An aspartate sits at the tip of a β-strand in the target, a PfkB family carbohydrate kinase from Staphylococcus simulans, and a 66-residue minibinder lays one of its own strands alongside. All complexes here are models, and every binding outcome is a prediction drawn from them, with nothing measured.

Target sequence: PMGLDSEILKNIAEISFKNKFRLVLDTSNPVLINLMKYQPFLMKPNEEELQNLFPGLSISNESEMLKAAETLLHEGCKNILVSLGSKGAYFLNKTEKYYCTAPNGTLVNTAGAGDTMLAAFYDTYTKTQDFKKSLKISVASGSSTAFTTGLSSFIDIEELMKQIKVIEINTTT

Starting binder: MKLLRRVKKGKAEVFSFEDDDSGEIIYAMRHEDLAVIVPNGGLDLFRLLFPDVEVPEDIEEILSER

That aspartate, D26, ends the target's R22–D26 strand, which pairs through backbone hydrogen bonds with the binder's fourth strand. The binder's sheet also covers the target helix bearing I8, L9 and I12, while its first helix meets the target helix bearing D115, A119 and Y122. Mutations are always in the binder, and each variant is made from and compared with the parent, the best design up to that point.

## Variant 1

A35V raises predicted affinity. This fourth-strand position keeps its backbone hydrogen bonds to the target's R22 and V24, and the valine now also reaches target L23. Valine suits β-strands and offers more nonpolar surface than alanine, either of which could explain the gain. The variant becomes the parent.

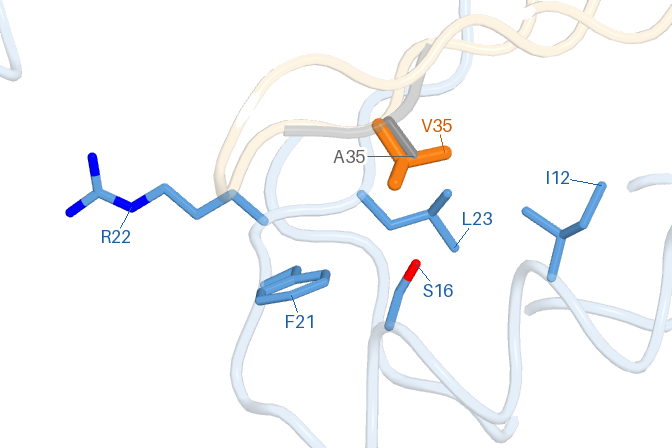
A35V beside target S16, R22 and L23, with the old side chain in gray, the new one in orange and target residues in blue. Here and below, any dashes link polar atoms that lie close in one sampled model; a bond that most other predictions lack is treated as absent in the text.

## Variant 2

L3F+F15L+I37T scores far below the parent, and the binder can no longer be placed reliably. In the parent, all three positions make nonpolar contacts: L3 with target D5 and I8, F15 with target I8 and I12, and I37 with target L9, L23 and L25. A small, polar threonine seems ill suited to that last cluster, but the mutations cannot be judged separately.

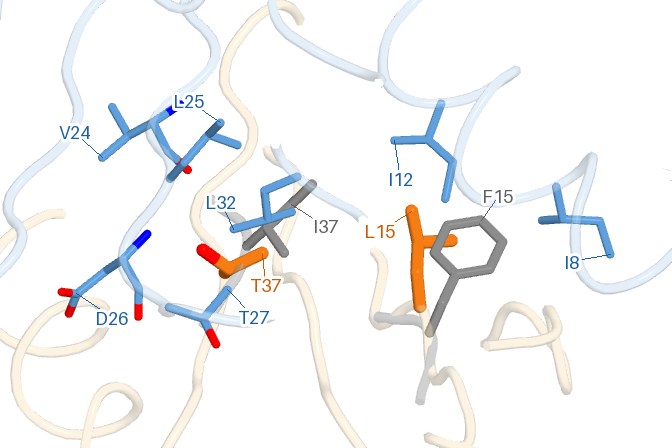
I37T and F15L near target I8, I12 and L25, with the variant laid onto the earlier design's pose.

## Variant 3

With F15Y, computed binding stays about level. The tyrosine in the second strand rests against target I8 and I12 just as the phenylalanine does. The ring apparently does the work and the hydroxyl is merely tolerated, so the parent is kept.

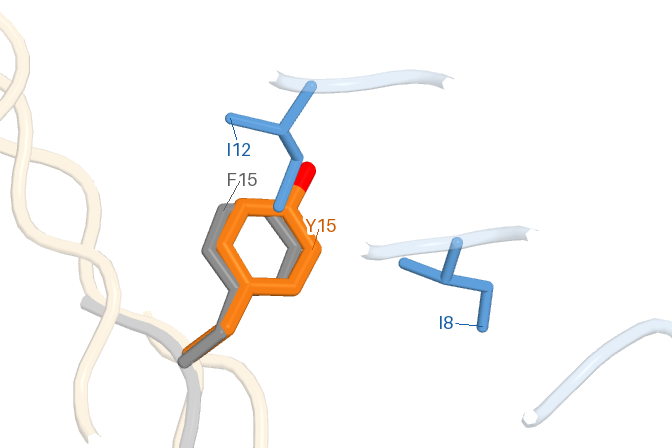
F15Y next to target I8 and I12.

## Variant 4

L3M+E32W+I37T makes the modelled interaction far weaker and leaves its geometry uncertain. The parent's E32, in a loop, only grazes target F21, whereas L3 and I37 are well engaged. I37T recurs from variant 2, which makes it a suspect, but both variants also replace L3.

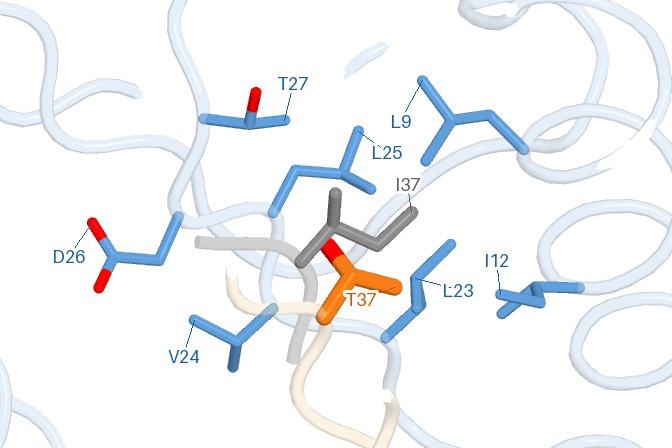
I37T among target L9, I12, L23 and L25.

## Variant 5

Predicted affinity falls sharply with I26Q, and no dependable complex emerges. The parent's I26, in the third strand, lies against target N29. Glutamine might look a natural partner for asparagine, yet the result suggests that a branched, nonpolar side chain is needed here, either for the contact or to support the binder's sheet.

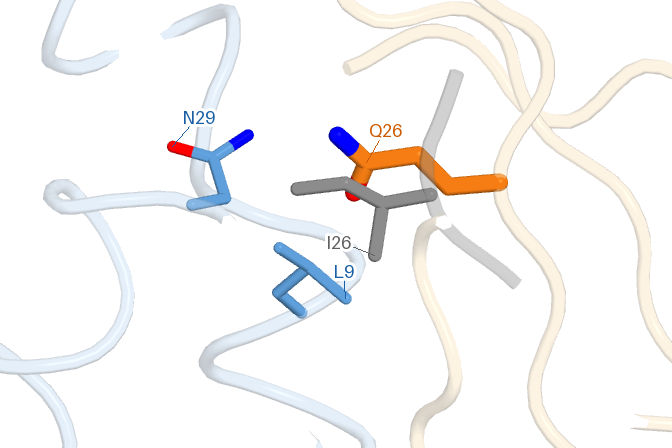
I26Q near target L9 and N29.

## Variant 6

Computed binding drops steeply for K2E+E32S+L34M, with no trustworthy binding mode. In the parent, K2 and E32 only brush target D5 and F21, respectively, while L34 sits against target R22, V24 and Y122. A flexible methionine may fill that space less well, and K2E puts a negative charge near D5. Either could contribute.

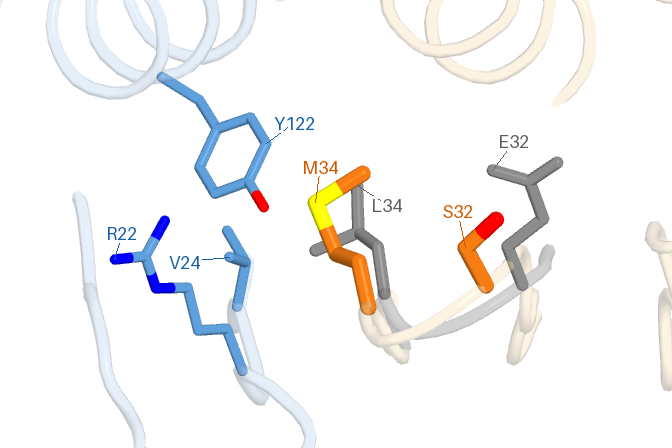
L34M and E32S, shown with target R22, V24 and Y122.

## Variant 7

M1Y+L34W+I37M scores far below the parent. The tryptophan keeps the leucine's partners and extends to target F41, Y125 and T126. M37 trades target L23 for I12, and Y1 lies on target D5 instead of V31. Elsewhere, binder D33 gains a salt bridge to target R22, but binder F15 loses target I8 and I12, and binder D19 loses its hydrogen bond to target N29. The new bulk may be shifting the sheet off its original contacts, a cost that the added ones do not repay.

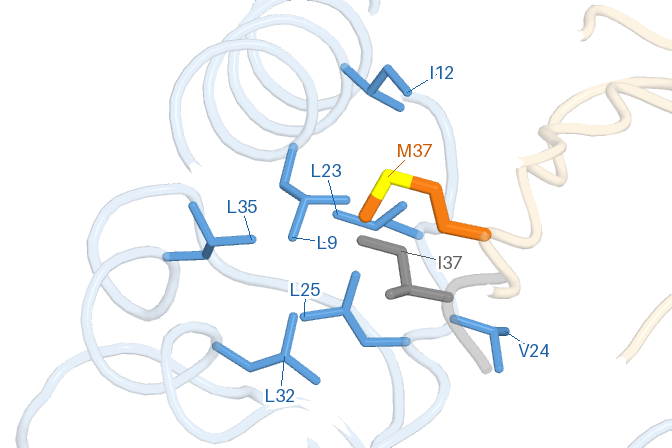
I37M surrounded by target L9, I12, L23 and L25.

## Variant 8

With V38E, the modelled interaction becomes much weaker and the binder's position is unresolved. The parent's V38, in the fourth strand, makes only glancing contact with target D26 and T27. A glutamate here would bring its charge close to both D26 and D115 of the target, so repulsion is the likely cause.

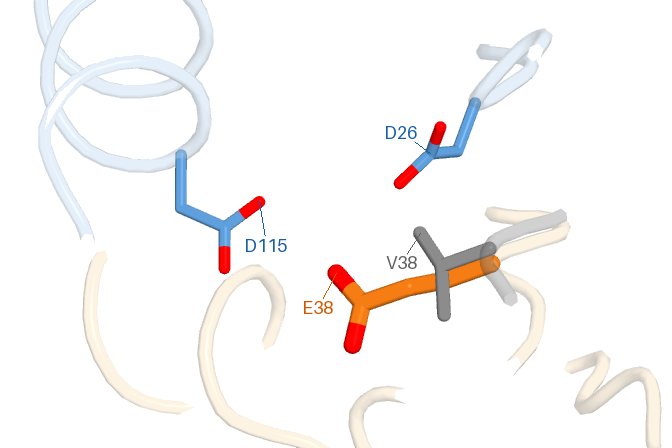
V38E near target D26 and D115.

## Variant 9

K2H+D33N+L34Q lowers predicted affinity by a wide margin. H2 and N33 keep the contacts of the residues they replace. Q34 hydrogen-bonds to target Y122 but gives up target R22 and V24, while binder F15 and I37 lose target I8 and L9, respectively. A hydrogen bond seems a poor exchange for leucine's nonpolar fit, although L34Q is not tested alone.

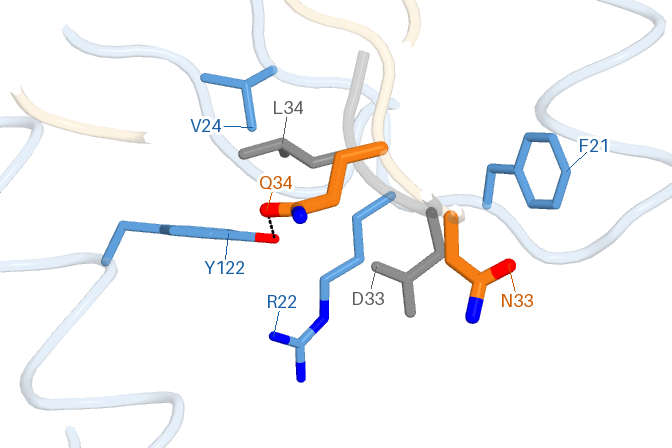
L34Q and D33N beside target F21, R22, V24 and Y122.

## Variant 10

A12L+V38K+E65Q leaves computed binding essentially unchanged. Binder positions 12 and 65 have no consistent target contact before or after. K38 forms salt bridges with target D26 and D115, the acidic pair suspected of repelling glutamate. Its binder neighbours V36 and P39, however, lose target V24 and T27, and other contacts appear elsewhere, so gains and losses may cancel. None of these mutations is kept from this variant.

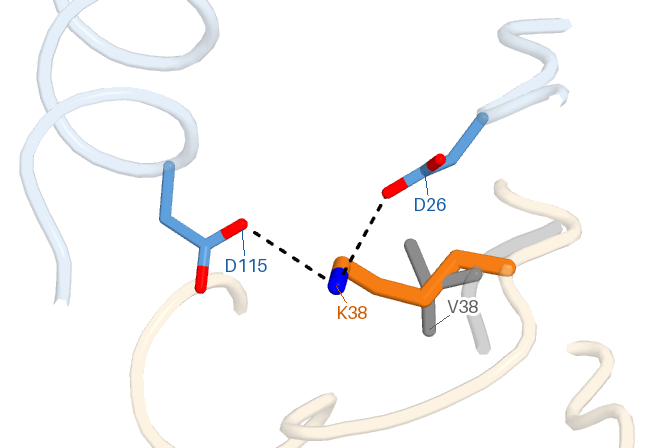
V38K with target D26 and D115.

## Variant 11

L3I sends predicted affinity far down, and the complex cannot be modelled with confidence. In the first strand, the parent's L3 makes a backbone hydrogen bond with target D5 and nestles against D5 and I8. Isoleucine is the same size but branches closer to the backbone, so the position appears to need leucine's particular shape. The L3 mutations in variants 2 and 4 may therefore account for those losses even without I37T.

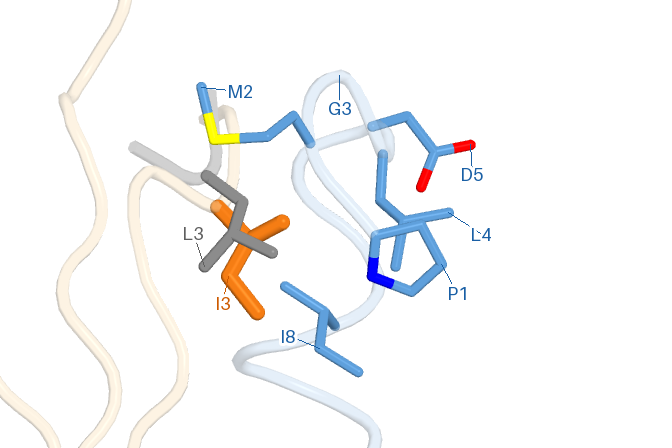
L3I near target L4, D5 and I8.

## Variant 12

F15Y+V38K+P39S scores above the parent. Y15 stays on target I8 and I12, and K38 again bridges target D26 and D115. In the loop after the fourth strand, S39 keeps the proline's contact with target T27, adds a hydrogen bond to it and pairs its backbone with target D26. Binder M1 also gains target S6, and binder A28 gains target I12.

Unlike proline, serine has a backbone NH and a hydroxyl to offer. F15Y is neutral alone and V38K is neutral in other company, so P39S, perhaps together with the lysine, is a plausible but unproven source of the gain. All three carry forward in the new parent.

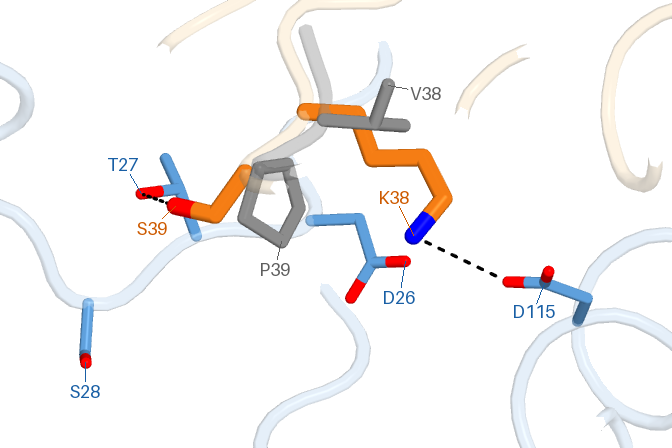
P39S and V38K beside target D26, T27 and D115.

## Variant 13

The modelled interaction weakens greatly with A28V. Both side chains touch target I12 from the third strand, but with valine, binder M1 moves from target S6 and V31 to D5, and binder D20 comes near the like charge of D5. There seems to be little spare room over I12, so the extra bulk may displace the sheet.

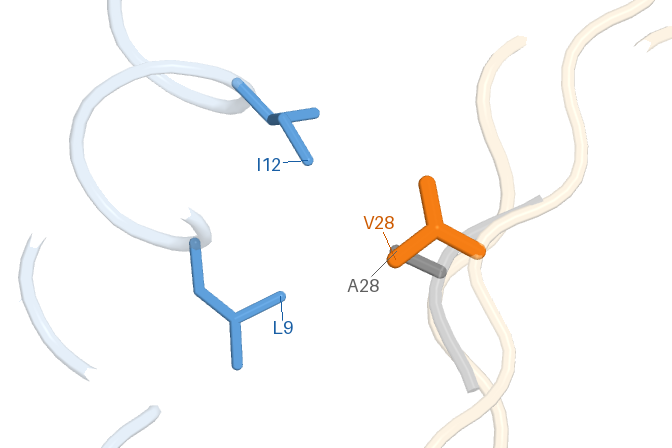
A28V facing target L9 and I12.

## Variant 14

Computed binding goes up with H31Y+E57D+D58E. None of these positions, in the third strand and second helix, contacts the target consistently before or after. Binder M1's hydrogen bond to target S6 becomes a backbone-to-backbone one, while binder S39 loses its backbone bond to target D26 and fits less closely against T27. These shifts do not explain the gain, which may arise within the binder's own fold. This variant is now the parent.

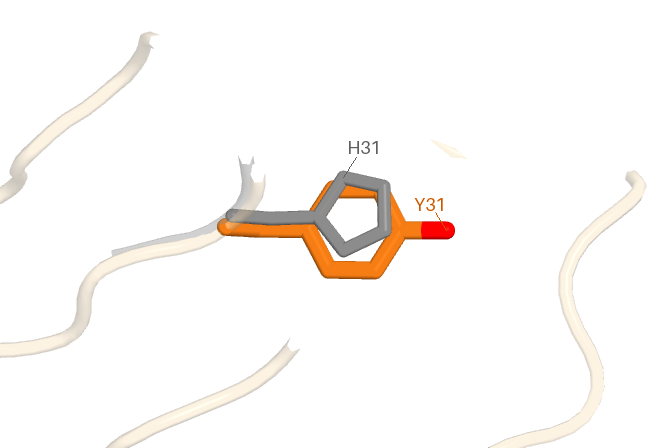
H31Y, with no target residue close enough to be drawn.

## Variant 15

S22T+D33G+D44H scores about the same as the parent. In the first helix, H44 replaces a like-charge approach to target D115 with a hydrogen bond and also touches target G112 and L151. G33 keeps the backbone bond to target R22 but loses target F21, and T22 gives up a faint contact with target N29. Gains and losses might offset each other, or all might be minor. The parent stays.

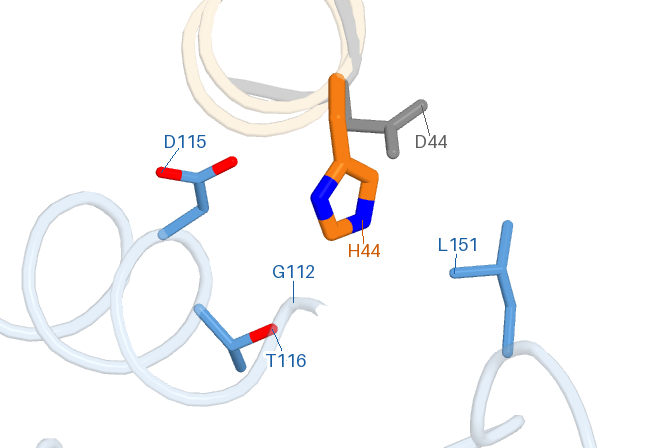
D44H near target G112, D115 and L151.

## Variant 16

D33G alone has no clear effect on predicted affinity and is not kept. The loop again loses its contact with target F21 while holding its backbone bond to target R22. The aspartate side chain thus appears dispensable.

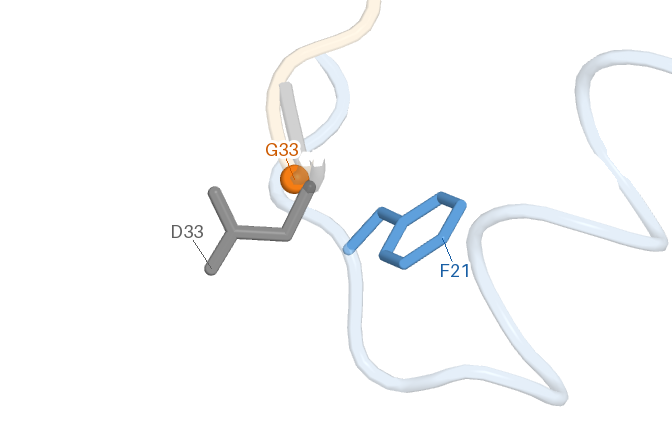
D33G beside target F21.

## Variant 17

With D44H alone, the modelled interaction is about as strong as before. The histidine touches target G112 and hydrogen-bonds to D115, and binder S39 regains its backbone bond to target D26. Relieving a like-charge pairing brings no evident benefit, perhaps because binder K38 already offsets the charge on D115. The parent is unchanged.

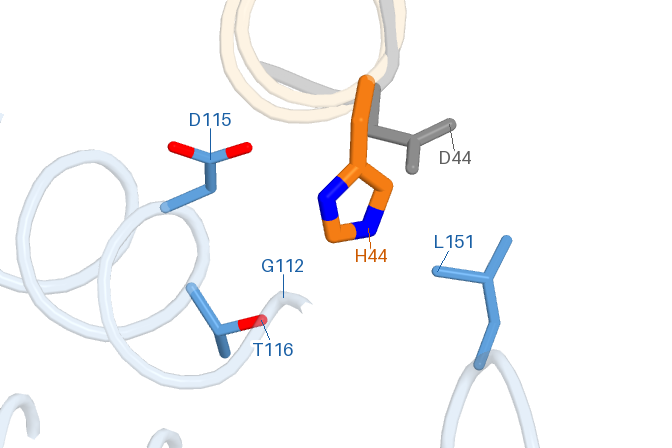
D44H with target G112, D115 and T116.

## Variant 18

Computed binding goes far down with R30Y+E32Q+L49R. Y30 and Q32 meet target F21 much as their predecessors do. In the first helix, R49 still touches target Y122 but loses the leucine's contact with target A119, while binder L34 and F17 lose target V24 and I12, respectively. A long, charged side chain on this nonpolar patch is the likeliest cause, though it is not isolated.

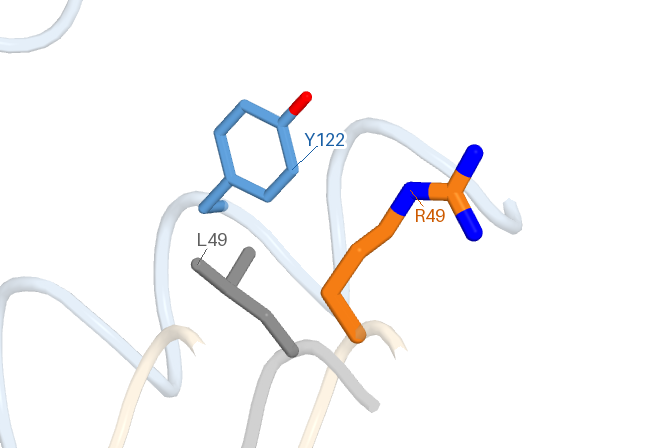
L49R near target Y122, with the old binder laid onto the new pose.

## Variant 19

A28I+I37K+L48E scores far below the parent and yields no credible placement. The parent's A28 lightly touches target L9 and I12, its I37 sits among target L9, L23 and L25, and its L48 lies on target D115 and A119. Each mutation could plausibly do harm: isoleucine adds bulk where valine is already costly, lysine brings a charge among leucines, and glutamate approaches an aspartate.

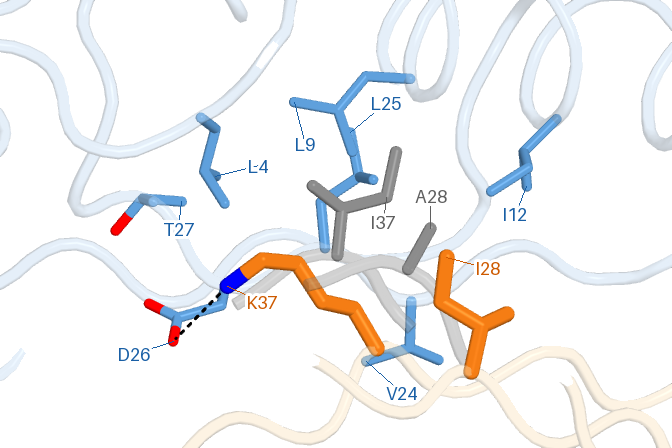
I37K and A28I near target L9, I12 and L25.

## The final design

The best design is variant 14, which carries F15Y+H31Y+A35V+V38K+P39S+E57D+D58E. It scores far above the starting binder, and its interface is predicted with confidence.

Final binder: MKLLRRVKKGKAEVYSFEDDDSGEIIYAMRYEDLVVIKSNGGLDLFRLLFPDVEVPDEIEEILSER

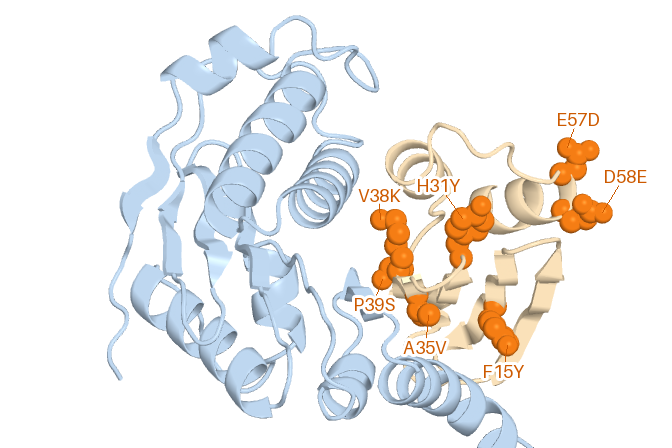
The whole final complex, with the target in pale blue, the binder in pale orange and side chains that differ from the start as orange spheres.

## What the target wants

The predictions favor a binder strand paired with the target's R22, V24 and D26, with closely fitted nonpolar residues on either side. Valine is preferred to alanine at binder position 35, against target L23. Binder L34, on target V24 and Y122, and I37, among target L9, L23 and L25, are best retained: every variant replacing either scores far lower, though always with other mutations present.

Over the target's I8–I12 helix, the models favor leucine at binder position 3, a small alanine at 28 and aromatic rings at 15 and 17, with phenylalanine or tyrosine serving equally at 15. Beside target N29, they favor isoleucine over glutamine at binder position 26, flanked by hydrogen bonds from binder D19 and E24. Binder L45, L48 and L49 cover the helix around target A119, and variants that put a charge at 48 or 49 fare badly, again in combination.

Near target D26 and D115, the favored arrangement has lysine at binder position 38 and serine at 39, hydrogen-bonded to target T27. Binder positions 33 and 44 tolerate the changes tried. The predictions argue against an acid at 38, extra bulk at 28 and even a conservative swap at 3, and against trading a snug nonpolar contact for a polar or bulkier one just because it adds an interaction.